Interviewer: Which surface does this minibinder cover? Its target is the anaphase-promoting complex subunit 4 WD40 domain-containing protein from seed plants.

The target sequence is: MEKPVATLDKGAICSAWNYCGQRLAAGSVDGYLSILDSRDPLSSSFTSSFKFKVHEGCVVKVAWIPPEYGVAVACIAEDGTLSIWEELVEGTNPLEWKLCTSFKTSSKVLDVQFSVTQTSLKMVAAYSDGFVKVFELLDPLELKNWQLQAEFQNVIDSVTIVGKASCLTACISWNPQNGEGQESSFILGFNSDTPQLNSPKSSIGVGI

The 73-residue starting binder is: MRYIVEFDGRPVTTEELSRMSGVSERKVAELMEMADTTNSPKAREKLEDNLRNLGSALGFRPNARVRVRREPS

A model of the two together, with the target as the first chain:
């Protein structure tokens, strides 16, 4: 691209486009979430419309919630805390963003991804201890209450992630066919401090 | 039952909204049906907000008026 479509504030280290590409979320080293929108319909430029503190420390990952469930972003802090924030609107005018829920566990959340199944919204979180947890939204109208549906370890790796390794990074990708009446599936990749750790493993199917 | 959602009075079908937003036809239809049938004003407002969010994929303004109606027989 010959010119940037957006300029992020100093300290921005992660970003994600929403599903339709109209908004950009960016997380910063000092714990802020910025939301950028097109400011001028005659311009392709994006400018910050909201900026607010979501964590005390660095925001290392952001992910948009599927748009049929609202205007919302999940944030992962470097300390492994996961939070979900939703835009509040009065009538049709946006007011602010509110915290819907927060997850903190003894191991760090490394990645989070969302998928919509036939009946529900699912969230997959990958952890530094090699666990992967699948949560389901209990109330489709409120992003607050999530129920653990499945937990995996030992399925992903025959080598070193299992129980003894500290995972440094993770990568989750949902099967794009999940919303077409198919069973849900996703694939996982983990990177650990063990040099012989294999590449991302095959997908894990989650039944509806 | 088939539903139509109007954005500022402009009708959009479940199929068209699904195609443009990337959300499945089933989920789009579910949102419309829930918005039509709920007795809770708070739930209707949230469902209309969700539909409005999907409408941005078709270029409707972010504060477009949203109305769900049943398709005429």
């Amino acid at each position: 691209m010959e010119k940037p479509v957006a300029t992020l504030d100093k300290g921005a280290i992660c970003s994600a486009w929403n599903y339709c590409g109209q908004r950009l979320a960016a997380g910063s080293v000092d714990g802020y979430l910025s939301i950028l929108d097109s400011r001028d319909p005659l311009s392709s430029s994006f400018t910050s419309s909201f900026k607010f503190k979501v964590h005390e420390g660095c925001v290392v990952k952001v992910a948009w919630i599927p748009p049929e469930y609202g205007v919302a972003v999940a944030c992962i802090a470097e300390d492994g805390t996961l939070s979900i924030w939703e835009e509040l609107v009065e009538g049709t005018n946006p007011l602010e963003w509110k915290l819907c829920t927060s997850f903190k566990t003894s191991s760090k959340v490394l990645d989070v991804q969302f998928s919509v199944t036939q009946t529900s919204l699912k969230m997959v979180a990958a952890y530094s201890d090699g666990f992967v947890k699948v949560f389901e939204l209990l109330d489709p109208l409120e992003l607050k209450n999530w129920q653990l549906q499945a937990e995996f370890q030992n399925v992903i790796d025959s080598v070193t992630i299992v129980g003894k390794a500290s995972c440094l990074t993770a990568c989750i990708s949902w099967n794009p066919q999940n919303g077409e009446g198919q069973e849900s599936s996703f694939i996982l990749g983990f990177n650990s401090d063990t040099p012989q750790l294999n590449s991302p493993k095959s997908s894990i199917g989650v039944g509806i | 039952m088939r539903y139509i959602v109007e954005f500022d009075g402009r009708p959009v079908t479940t199929e068209e909204l699904s195609r443009m937003s990337g959300v499945s036809e089933r989920k789009v239809a579910e949102l419309m049906e829930m918005a039509d049938t709920t007795n809770s004003p708070k739930a209707r407002e949230k469902l209309e907000d969700n539909l409005r969010n999907l409408g941005s994929a078709l270029g409707f303004r972010p504060n477009a008026r949203v109305r769900v109606r049943r398709e005429p027989s």

Designer: It covers a patch made mostly of loops, including target Pro67 through Val71, Glu86 and Leu141, chiefly with its third helix. No binder here has been made or tested; structures and outcomes alike are computed.

Interviewer: Is the Arg52Asn variant predicted to bind more strongly?

Designer: No, it is predicted to bind more weakly. Neither side chain holds a steady target contact, but binder Lys46 loses its hydrogen bond to the target's Tyr69 backbone, suggesting an indirect effect. The starting design remains the current lead.

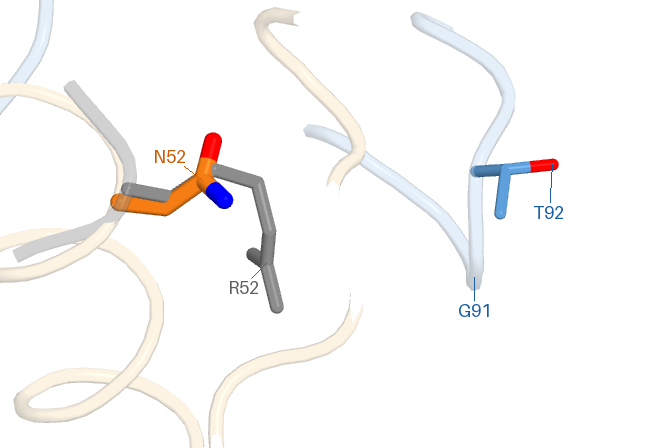
Arg52Asn near target Gly91 and Thr92, with the old side chain gray, the new one orange and target residues blue. Throughout, dashed lines are the polar contacts of just the one model drawn; the text counts only contacts that most of the models share.

Interviewer: Would Lys27Ala bind less well than the current lead?

Designer: Yes, far less well, by prediction. Lys27, in the binder's second helix, rests against target Glu68 and Tyr69, and with alanine no reliable bound arrangement emerges. Lysine's reach and positive charge may both suit that acidic spot.

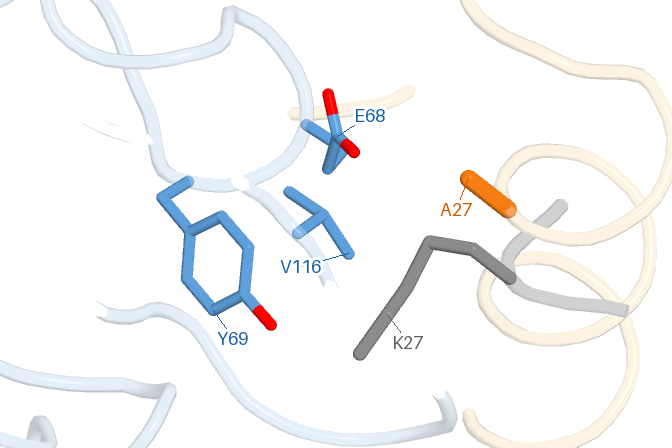
Lys27Ala beside target Glu68 and Tyr69.

Interviewer: Would Leu31Arg + Asn50Ser be a step backward?

Designer: Yes, predicted binding worsens sharply. Binder Leu31 grazes target Glu68, while binder Asn50 hydrogen-bonds to the backbone of target Glu68 and Gly70. The variant cannot be placed with confidence, and neither replacement can be blamed alone.

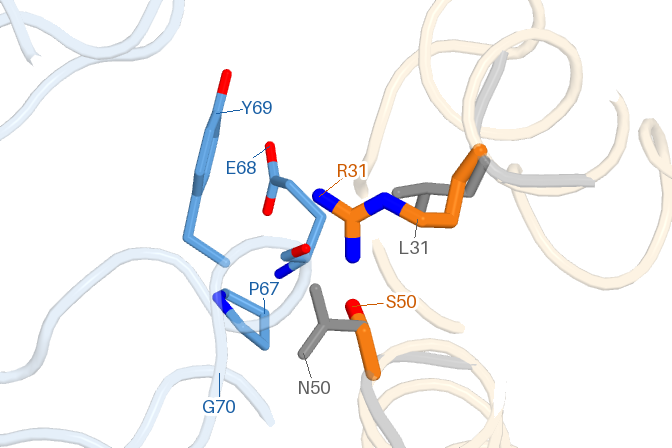
Leu31Arg + Asn50Ser overlaid on the earlier pose, near target Pro67 through Gly70.

Interviewer: Is Leu31Gln + Arg52Tyr likely to be harmful?

Designer: Yes, it is expected to be very harmful, leaving the binding position uncertain. The original residues have little contact with the target, so contacts don't explain it. Losing leucine might disturb the binder's own packing.

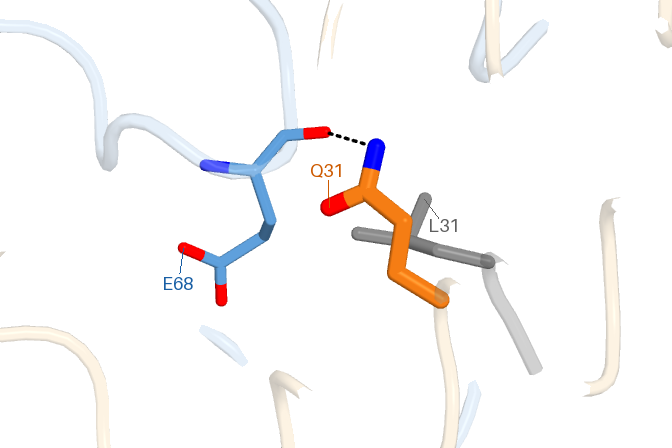
Leu31Gln near target Glu68.

Interviewer: Does Lys46Phe + Ala64Lys stand to gain or lose affinity?

Designer: It is predicted to lose a great deal, with no convincing complex. Binder Ala64 has no steady contact, but Lys46 forms a salt bridge with target Glu86. Phenylalanine cannot supply that charge, a plausible cause, though the replacements aren't separated.

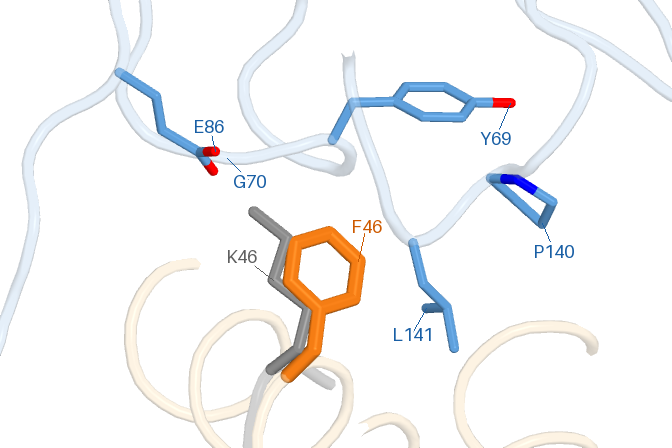
Lys46Phe overlaid on the earlier pose, near target Tyr69, Glu86 and Leu141.

Interviewer: If Leu31His + Lys46Phe were built, would it beat the current lead?

Designer: Probably not; it is computed to fall far short, again without a dependable placement. Both variants carrying Lys46Phe remove the partner of target Glu86, which strengthens that suspicion, although histidine may contribute here.

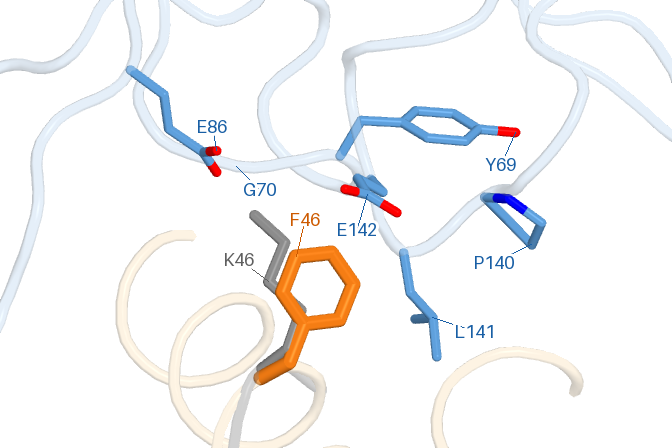
Lys46Phe overlaid on the earlier pose, near target Glu86, Leu141 and Glu142.

Interviewer: Is Ser24Arg + Ala43Arg predicted to bind more strongly?

Designer: Yes, much more strongly in the prediction. Binder Ser24, in a loop, has no steady contact, whereas arginine reaches the target's Asn178 backbone with a hydrogen bond. Binder Ala43 only brushes target Leu141; arginine lies against it and forms a salt bridge with target Asp139. Either long, positive side chain could drive the gain, and both enter the current lead.

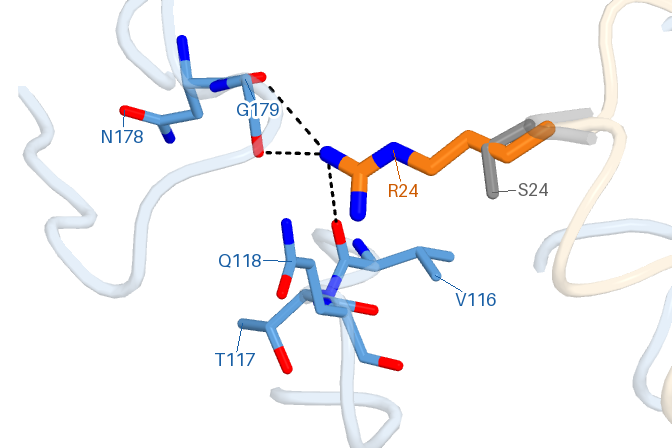
Ser24Arg near target Gln118, Asn178 and Gly179.

Interviewer: Would Lys27Arg + Asn53Asp bind less well than this lead?

Designer: Yes, modelled binding is far weaker, and no trustworthy pose emerges. In the lead, binder Lys27 hydrogen-bonds to target Tyr69, and binder Asn53 to the target's Pro67 backbone. Arginine may fit poorly despite its charge, or aspartate may be unwelcome near target Glu68.

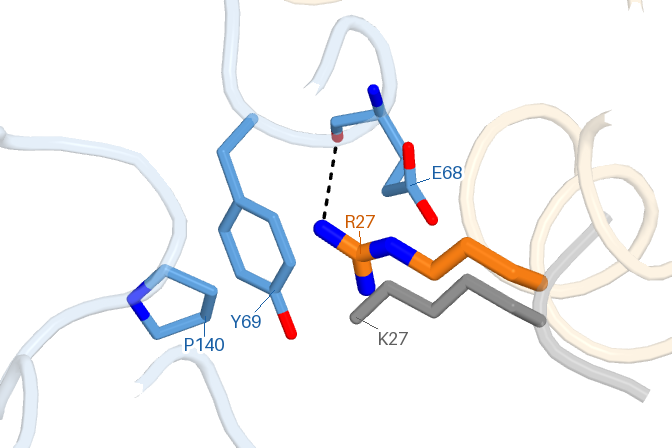
Lys27Arg beside target Glu68, Tyr69 and Pro140.

Interviewer: Would Asn50Ile be a step backward?

Designer: No, a predicted step forward, and it joins the current lead. Isoleucine still sits against target Glu68 and Tyr69 but gives up asparagine's hydrogen bond to the Glu68 backbone. Binder Lys27, Lys46 and Asn53 also lose hydrogen bonds to that loop, while the backbones of binder Leu54 and Ala57 gain them with target Tyr19. Perhaps a nonpolar side chain lets the helix settle differently.

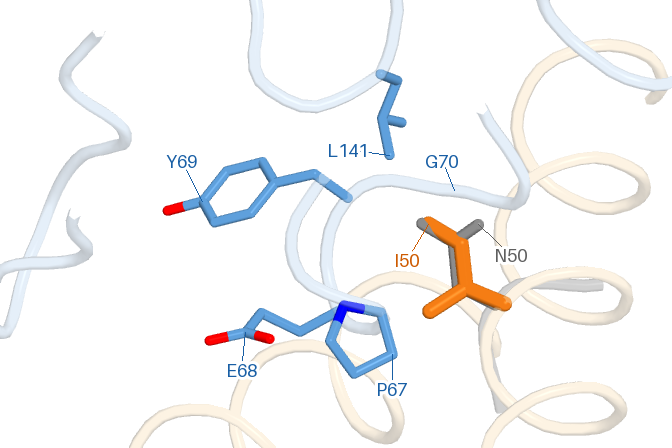
Asn50Ile beside target Glu68, Tyr69 and Gly70.

Interviewer: Is Lys46Val + Ala57Ile likely to harm binding?

Designer: Yes, harm is predicted. Valine keeps contact with target Leu141 but loses the bond to its backbone and the salt bridge to target Glu86. Isoleucine meets target Cys20 instead of Tyr19, and the helix's backbone bonds to Tyr19 disappear. Either loss could matter.

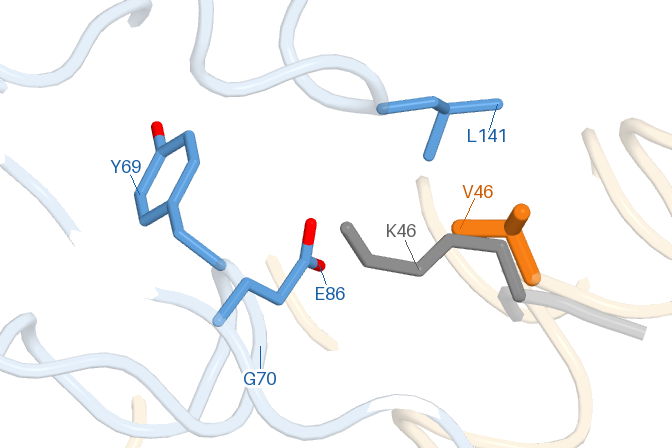
Lys46Val near target Glu86 and Leu141.

Interviewer: Should Asp49Met gain or lose affinity?

Designer: Likely neither; predicted affinity holds. Aspartate touches target Val89, whereas methionine leans on target Gly70 and Val71, and binder Asn53 regains its bond to the target's Pro67 backbone. It looks like an even trade, so the lead keeps aspartate.

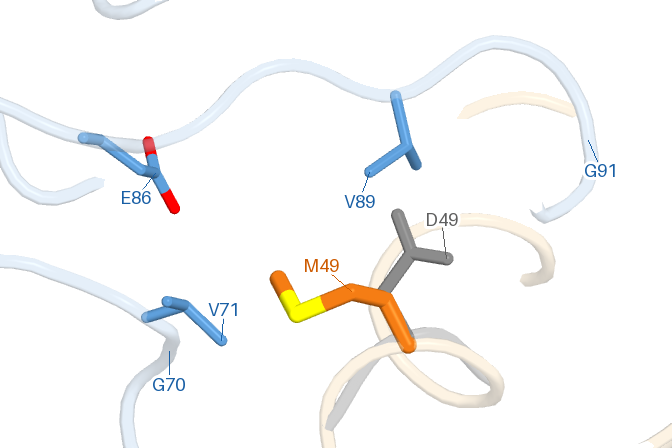
Asp49Met among target Gly70, Val71 and Val89.

Interviewer: Assuming Leu47Gln + Ala57Gln were built, would it beat the current lead?

Designer: Probably not; it is expected to fall far short. Binder Leu47 nestles against target Leu141, which polar glutamine scarcely reaches, though binder Met34 now contacts it. Binder Gln57 meets target Cys20, and the backbone bonds to target Tyr19 vanish again, suggesting that position has little room.

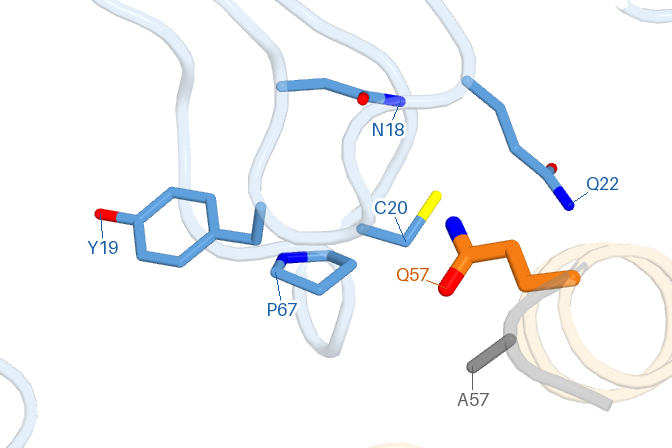
Ala57Gln near target Tyr19, Cys20 and Gln22.

Interviewer: Is Glu45Lys + Ala64Ile predicted to bind more strongly?

Designer: No, computed binding is weaker. Lysine hydrogen-bonds to the backbone of target Val89, a residue glutamate only skims, and contacts appear elsewhere too. But binder positions 63 and 64 lose touch with target Thr92, and binder Ala57 loses its bond to target Tyr19. Those losses may outweigh the gains.

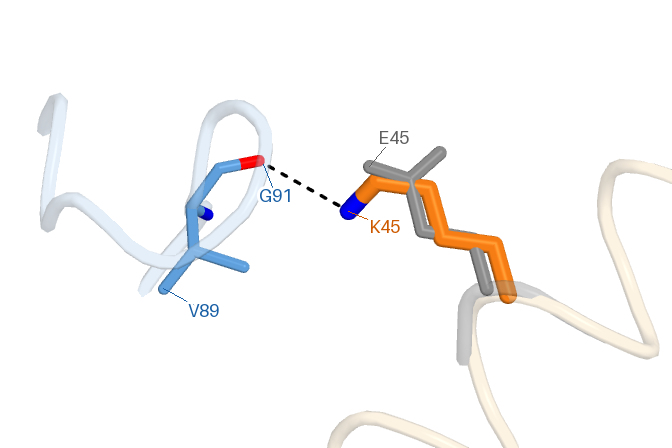
Glu45Lys beside target Val89 and Gly91.

Interviewer: Would Arg26Gln bind less well than the current lead?

Designer: No, about as well, by prediction. Both side chains merely graze target Gln118, so the charge seems to matter little. The lead is unchanged.

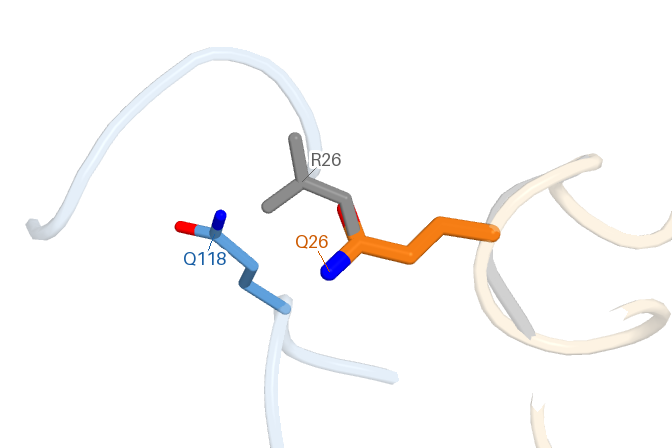
Arg26Gln near target Gln118.

Interviewer: Would Asn63Asp set the binder back?

Designer: No, the prediction is more like standing still. This binder loop residue's contact with target Thr92 becomes fainter at no evident cost. Asparagine stays.

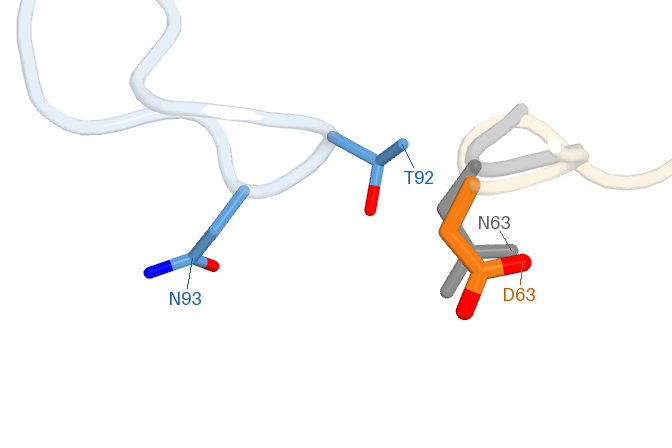
Asn63Asp near target Thr92 and Asn93.

Interviewer: Is Lys27Phe + Leu31Met likely to be harmful?

Designer: Yes, the predicted harm is large. Phenylalanine still lies against target Glu68 and Tyr69, and methionine brushes Glu68 as leucine does, so contacts alone don't explain it. Lost positive charge or altered packing within the binder might.

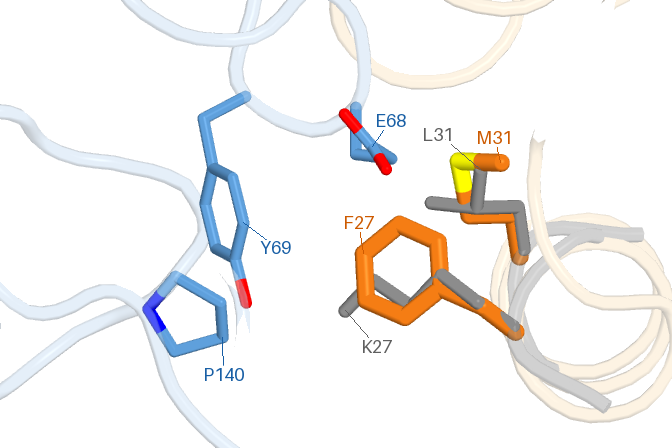
Lys27Phe + Leu31Met near target Glu68, Tyr69 and Pro140.

Interviewer: Which design comes out best overall?

Designer: The one carrying Ser24Arg + Ala43Arg + Asn50Ile, predicted to bind far better than the start, with a confidently modelled interface.

Its sequence is: MRYIVEFDGRPVTTEELSRMSGVRERKVAELMEMADTTNSPKRREKLEDILRNLGSALGFRPNARVRVRREPS

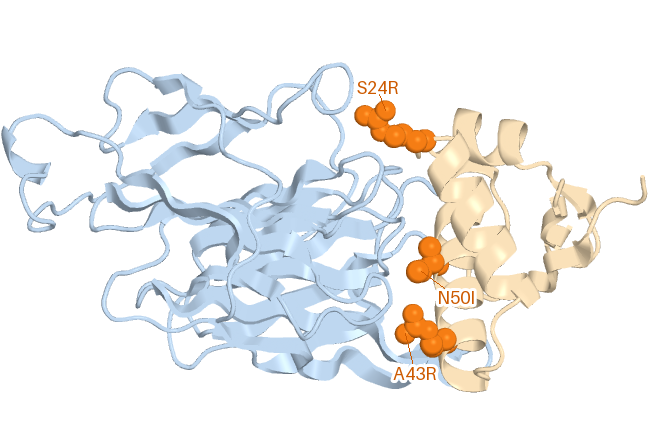
The whole final complex, target pale blue and binder pale orange, with side chains that differ from the start as orange spheres.

Interviewer: What does this target want from a binder?

Designer: The predictions favor long, positive side chains facing its acidic residues: binder Lys27 at target Glu68, Lys42 at Glu142, Arg43 at Asp139 and Lys46 at Glu86, with binder Arg24 reaching the target's Asn178 backbone. They favor nonpolar packing from binder Leu47 onto target Leu141 and from binder Ile50 onto target Glu68 and Tyr69, plus a small residue at binder position 57, where the helix backbone meets target Tyr19.

They argue against replacing binder Lys27 or swapping Arg52 for asparagine. On evidence from paired replacements only, they also discourage changing binder Leu31, removing the charge at 46, making 47 polar or enlarging 57.